# Substitutions in a minibinder against a Paraglaciecola acyl-CoA thioester hydrolase

The target is an acyl-CoA thioester hydrolase from Paraglaciecola. The site addressed here centers on the edge of a beta strand, flanked by helical residues and loops.

Target sequence: MLDFNYYFRVRYGECDMQSVVFNARYGDYVDITMTEYFRAFYGGFETLIQQGYDTQVVNLNISWKSSGRFDDVIRARVQVLKVGNTSFTCQVELTHQATNRLIANADITYVCVDAKTFAKTSIPQSLRDAFSNNGGTISINHAGDLAQN

Starting binder, 74 residues: SKIAKAQVYKLPRGASLFIAFDEKGNPIRAAYYDAGIRVLDEAPYSQLDKVLAKLTPEEMATLERFIELNENAD

This is the structural model for those sequences.
Amino acid sequence: MLDFNYYFRVRYGECDMQSVVFNARYGDYVDITMTEYFRAFYGGFETLIQQGYDTQVVNLNISWKSSGRFDDVIRARVQVLKVGNTSFTCQVELTHQATNRLIANADITYVCVDAKTFAKTSIPQSLRDAFSNNGGTISINHAGDLAQN
Amino acid sequence: SKIAKAQVYKLPRGASLFIAFDEKGNPIRAAYYDAGIRVLDEAPYSQLDKVLAKLTPEEMATLERFIELNENAD
């Protein structure tokens, strides 16, 4: 499985008056991370759409251990937890990049569907193979300068 | 109550429904957000039906479909 890391920086509008990230923003952080993950390992979700498939998010569970704050750099690490017949589940681990402090974990489950009918269908073999055959480490940095201590 | 976990439902045009849970796993709050993560409605979980009444018909159909797909996932 590919070891995928995505870095982003918390922006002012994502935070409350105490500079703490709104809990609701973490759904977007997971989506952006998964978009970049698919871009890196599979050519994007568009590859599925071009094949006549799509995905539906059917479960997104977020557990917090601490808060993200304005101007934090967050490391989002993706792990594939399960690849079923019609579904796959990933974990996105969100850590404070400079200190490795755990902020949150999210489990996200996708179901593969026919792009026209939205009927549940088996994961296409090309995607199944991509999950199985990819290895190594990719890091994508959308945060600017990272702490290098 | 402090939110420890959430179940998130992604809705059309970037809206979302959050069900928040405490550290013991008890549901404590339901919140409905627009695409800008602006709170459109929220209530204690005991009043979930009030929050669900605010969803558009398309958003409610999407929520029902997510539940159906999740129940039948293999």

In the starting design, the binder's first strand pairs with that edge: binder A4, A6 and V8 form backbone hydrogen bonds with target W64, I62 and L60, respectively. The binder's second and third strands meet the target helix around A24, and its second helix lies against target Q56, V57, V58, F118 and K120.

All structures and outcomes here are computational, with each verdict coming from a predicted interface rather than an experiment. Each round compares one binder substitution with the parent, the best design so far, and only a substitution that ranks better is carried forward.

Round 1. A to V at position 73 leaves predicted binding about the same. In the binder's terminal loop, alanine grazes target K120, whereas valine rests against target T109. Neighboring binder D74 gains contacts with target K82, N85 and S87, without evident benefit.

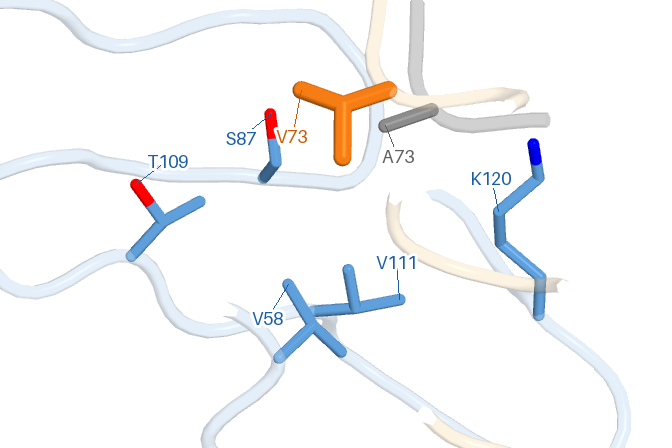
A to V at position 73 near target T109 and K120, with the old side chain gray, the new one orange and target residues blue. Throughout, dashed lines are the polar contacts of just the one model drawn; some don't hold up in repeat predictions, and the text doesn't count them.

Round 2. L to Y at position 69 ranks level with the parent. Tyrosine keeps this helix position's contacts with target Q56, V58 and K120 and hydrogen-bonds to the backbone of target F118. Binder R65 loses its own bond to that backbone, so the two changes may offset each other.

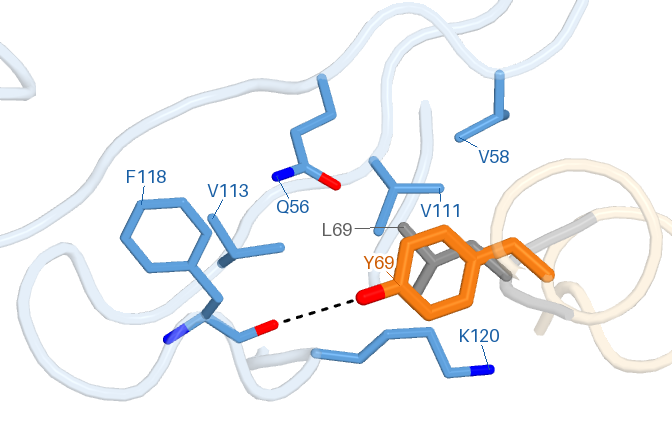
L to Y at position 69, with target Q56, V58, F118 and K120.

Round 3. Q to N at position 7 makes little difference to the calculation. On the first strand, glutamine hydrogen-bonds to target N59, N61 and the L60 backbone, while the shorter asparagine reaches only N61. New bonds from binder Y33 to target R25 and D28 may compensate, or the lost bonds may matter little.

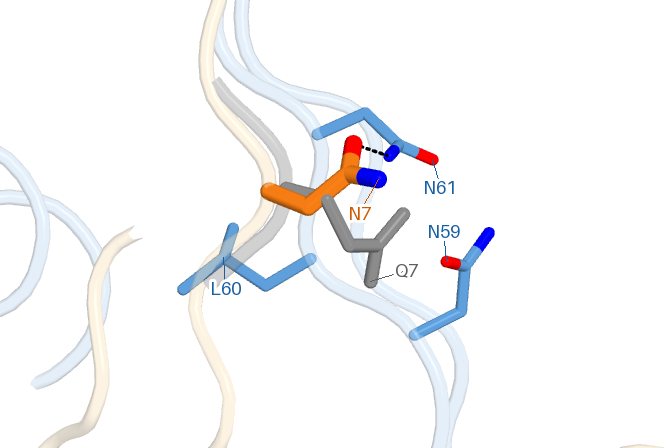
Q to N at position 7, with target N59, L60 and N61.

Round 4. A to Y at position 6 is predicted to destabilize the complex greatly. The position keeps its backbone pairing with target I62 and its contact with target W64. However, binder I3 loses its contact with W64, and binder A4 loses its backbone bond there. The bulky ring probably displaces the beginning of the strand.

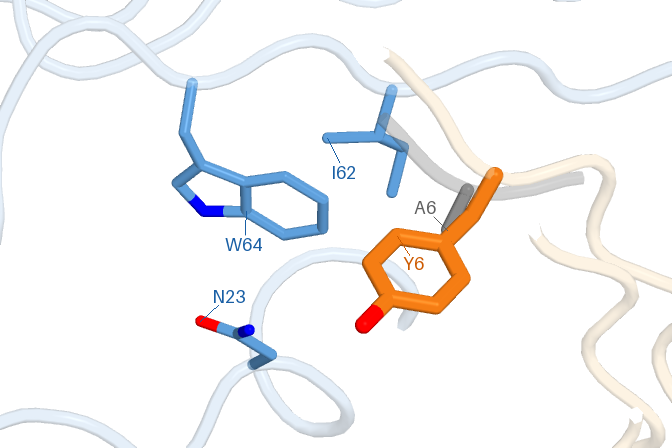
A to Y at position 6, with target N23, I62 and W64.

Round 5. With V to F at position 8, the ranking is essentially unchanged. Valine's side chain touches target L60, and phenylalanine also reaches target A24, G27, I62 and W64 while preserving the backbone pairing. There appears to be room for a ring here, but filling it brings no predicted advantage.

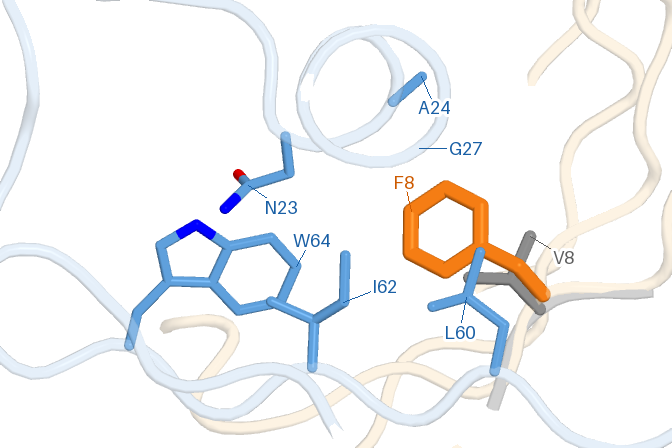
V to F at position 8, with target A24, G27, L60, I62 and W64.

Round 6. F to W at position 66 is neither favored nor disfavored by the calculation. Phenylalanine on the second helix contacts target V57, and tryptophan spreads across target V57, V58 and N59. Extra aromatic surface seems to offer little here.

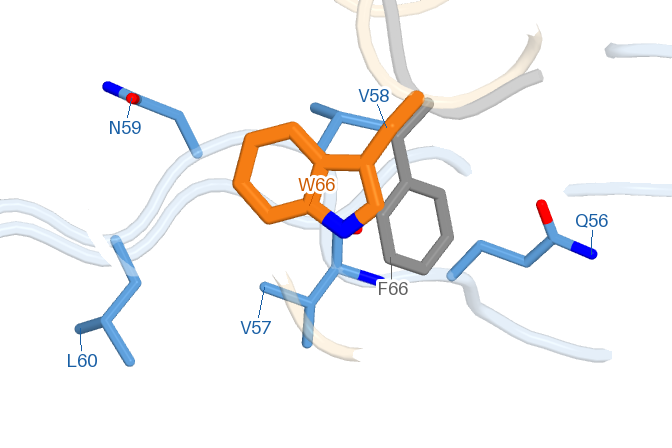
F to W at position 66, with target V57, V58 and N59.

Round 7. N to R at position 70 is predicted to bind about as tightly as the parent. Arginine retains the helix's contact with target V58 and extends to hydrogen-bond with target N59. The cost of ordering a long, flexible side chain may cancel that gain.

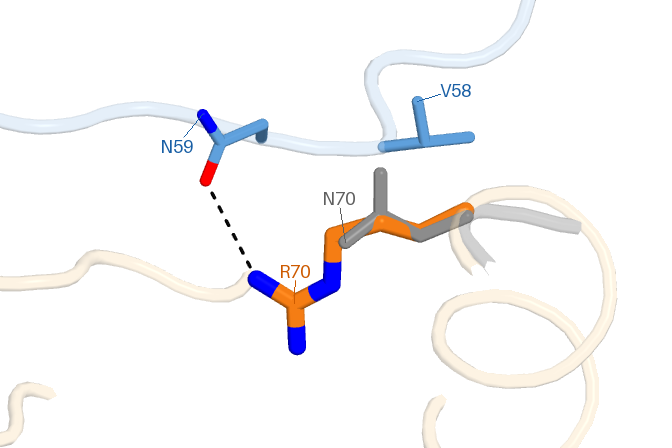
N to R at position 70, with target V58 and N59.

Round 8. A to I at position 4 ranks worse. Both residues make the same backbone hydrogen bond with target W64. Binder I37 loses contact with target A24, but that also happens without penalty in rounds 3 and 5, so the contacts leave this result unexplained.

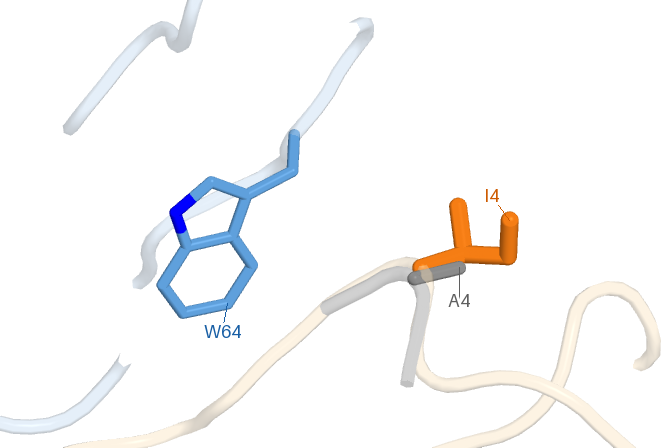
A to I at position 4, with target W64.

Round 9. For I to N at position 3, predicted binding is weaker. Isoleucine, just ahead of the first strand, lies against target W64, while asparagine only brushes target W64 and K65. Losing hydrophobic cover on the tryptophan is a likely cause, although binder K5 also loses contact with target S63.

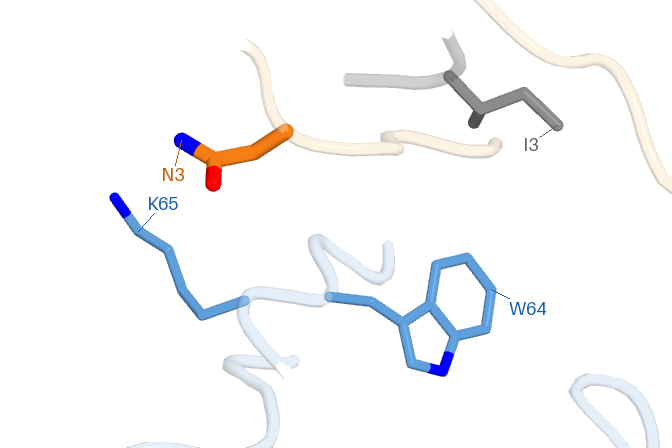
I to N at position 3, with target W64 and K65 and the old binder overlaid on the new pose.

Round 10. K to S at position 5 is predicted to stabilize the complex, and this variant becomes the parent. Both residues contact target S63, so the local contacts do not explain the gain. Far along the chain, binder D74 gains a contact with target N85 and hydrogen bonds to target T86, which may contribute.

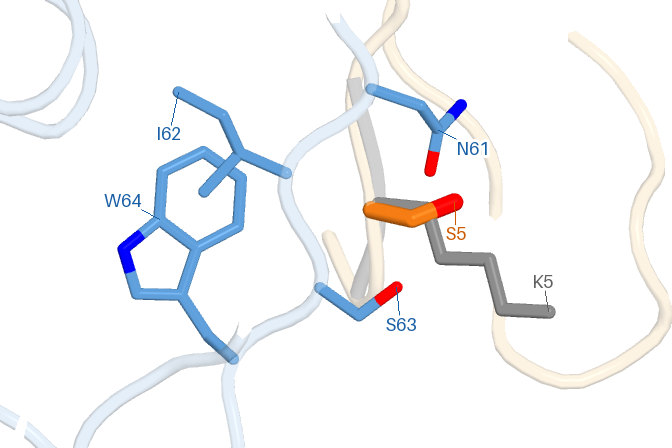
K to S at position 5, with target N61, I62, S63 and W64.

Round 11. N to E at position 70 ranks alongside the new parent. Like arginine, glutamate keeps the contact with target V58 and adds a hydrogen bond to target N59. Opposite charges fare alike, suggesting that charge matters little at this position.

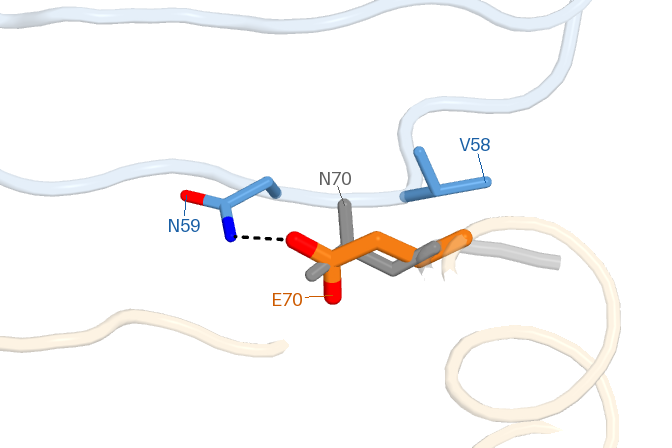
N to E at position 70, with target V58 and N59.

Round 12. F to T at position 66 is predicted to bind more tightly and is carried forward with binder S5. In the parent, phenylalanine spans target V57, V58 and N59, whereas threonine contacts only V58. A compact side chain may let the helix sit more comfortably against the target strand than either aromatic residue does.

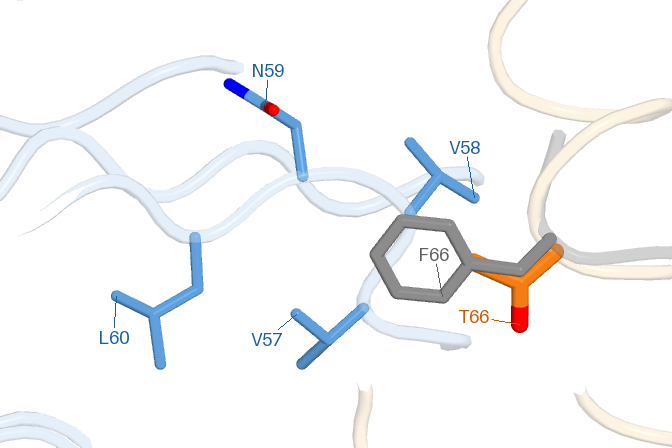
F to T at position 66, with target V57, V58 and N59.

Round 13. T to S at position 66 is disfavored by the calculation. Serine lacks threonine's methyl group and only skims target V57 and V58. That methyl probably supplies useful packing against V58, and a new contact between binder L69 and target V111 does not make up the difference.

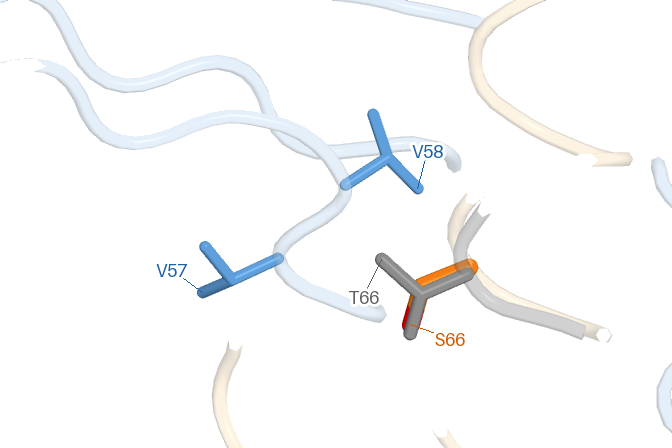
T to S at position 66, with target V57 and V58.

Round 14. N to L at position 70 is predicted to bind more weakly. Both side chains touch target V58, so the contacts show no clear cause. Since asparagine, arginine and glutamate are all tolerated, the position may prefer a polar residue.

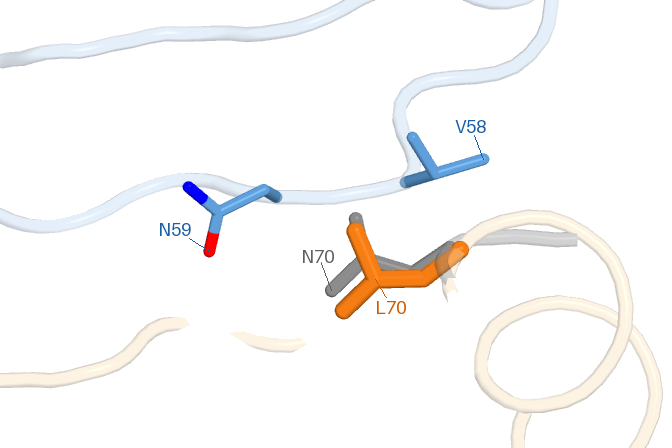
N to L at position 70, with target V58 and N59.

Round 15. F to I at position 18 has no appreciable effect on the ranking. From the second strand, phenylalanine touches target N23 and A24, and isoleucine keeps only A24. A hydrophobic contact with that alanine may be sufficient.

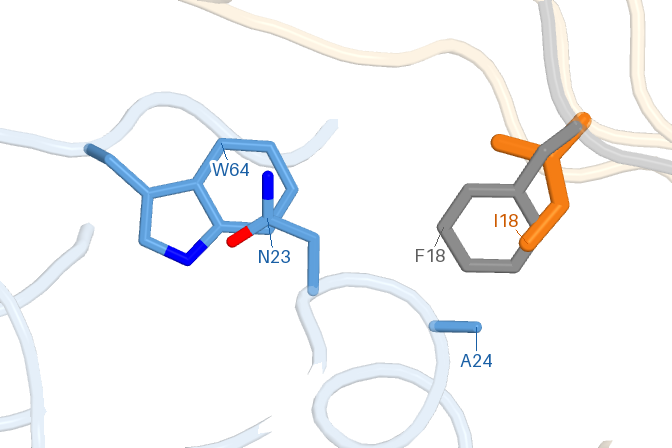
F to I at position 18, with target N23, A24 and W64.

Round 16. After A to K at position 4, predicted binding holds steady. The backbone bond to target W64 persists, and the lysine side chain finds no target partner. Size alone therefore seems unlikely to explain the isoleucine result in round 8, though the parents differ.

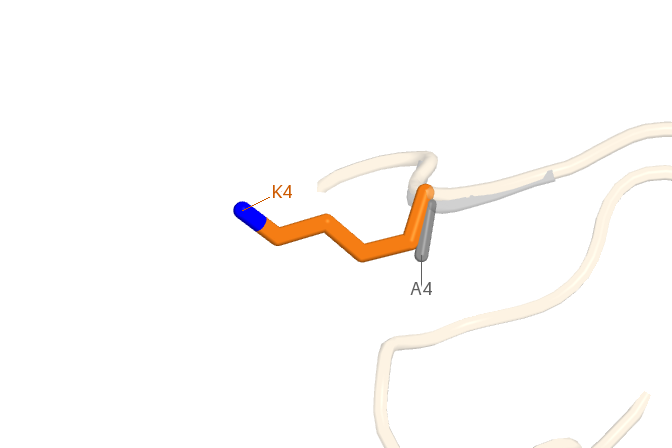
A to K at position 4, with no target residue near enough to draw.

Round 17. A to Y at position 20 ranks better and joins binder S5 and T66 in the parent. Alanine on the second strand makes no consistent target contact, whereas tyrosine reaches target N23. The ring plausibly bridges a gap to the target helix, adding packing while the other contacts stay in place.

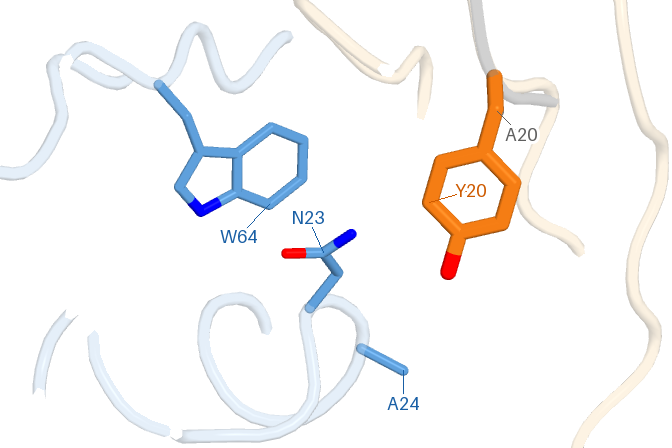
A to Y at position 20, with target N23, A24 and W64.

Round 18. S to I at position 5 leaves the complex's predicted stability much as it is. Serine contacts target S63, while isoleucine only grazes target N61 through W64, and binder A6 loses a hydrogen bond to target N61. The gain in round 10 may thus owe more to removing lysine than to serine itself.

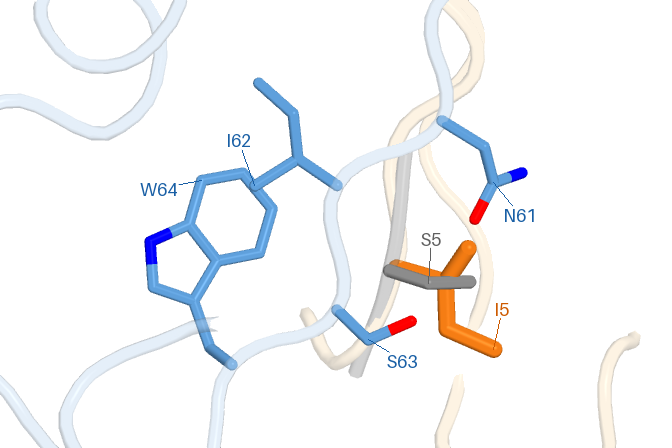
S to I at position 5, with target N61, I62, S63 and W64.

Round 19. Q to S at position 7 ranks about the same, so the parent stands. Serine keeps the hydrogen bond to target N61 but gives up those to target N59 and L60, and binder A6 loses its bond to N61. As in round 3, glutamine's longer reach appears dispensable.

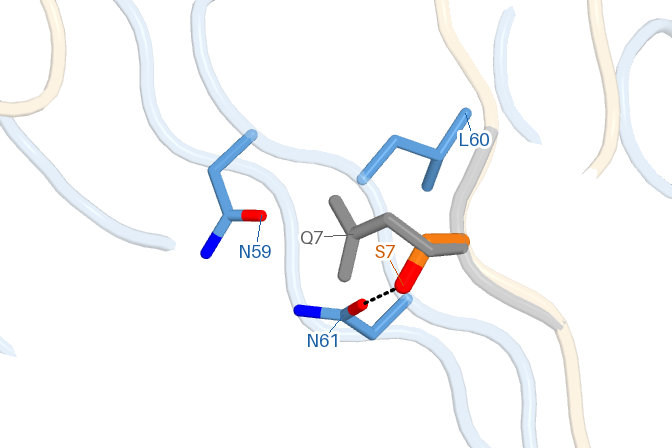
Q to S at position 7, with target N59, L60 and N61.

The best design overall is the round 17 variant, which combines K to S at position 5, F to T at position 66 and A to Y at position 20. It ranks far better than the starting design, and its interface is predicted with confidence.

Final binder: SKIASAQVYKLPRGASLFIYFDEKGNPIRAAYYDAGIRVLDEAPYSQLDKVLAKLTPEEMATLERTIELNENAD

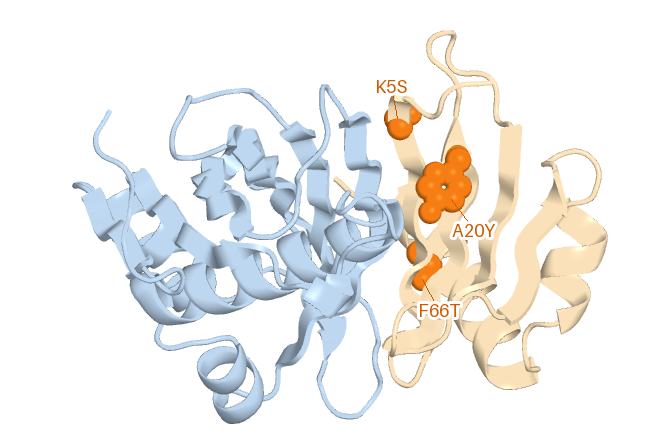
The final complex, with the target pale blue, the binder pale orange and side chains that differ from the start as orange spheres.

Against this target, the predictions favor a binder strand whose positions 4, 6 and 8 pair through the backbone with target W64, I62 and L60. Beside target W64, they prefer a hydrophobic residue at binder position 3 and a small one at 6. Serine or isoleucine suits position 5, and every polar residue tried at 7 keeps a bond to target N61. Against target N23 and A24, tyrosine is favored at binder position 20, with either phenylalanine or isoleucine at 18. Over target V58, the preferred helix has threonine at 66, leucine or tyrosine at 69 and a polar residue at 70.

The modelled interface also includes a salt bridge from binder K10 to target D31 and hydrogen bonds from binder D74 around target T86, though neither binder position is varied. The calculation disfavors asparagine at 3, isoleucine at 4, lysine at 5, serine or an aromatic ring in place of threonine at 66, leucine at 70 and, most strongly, bulky tyrosine at 6.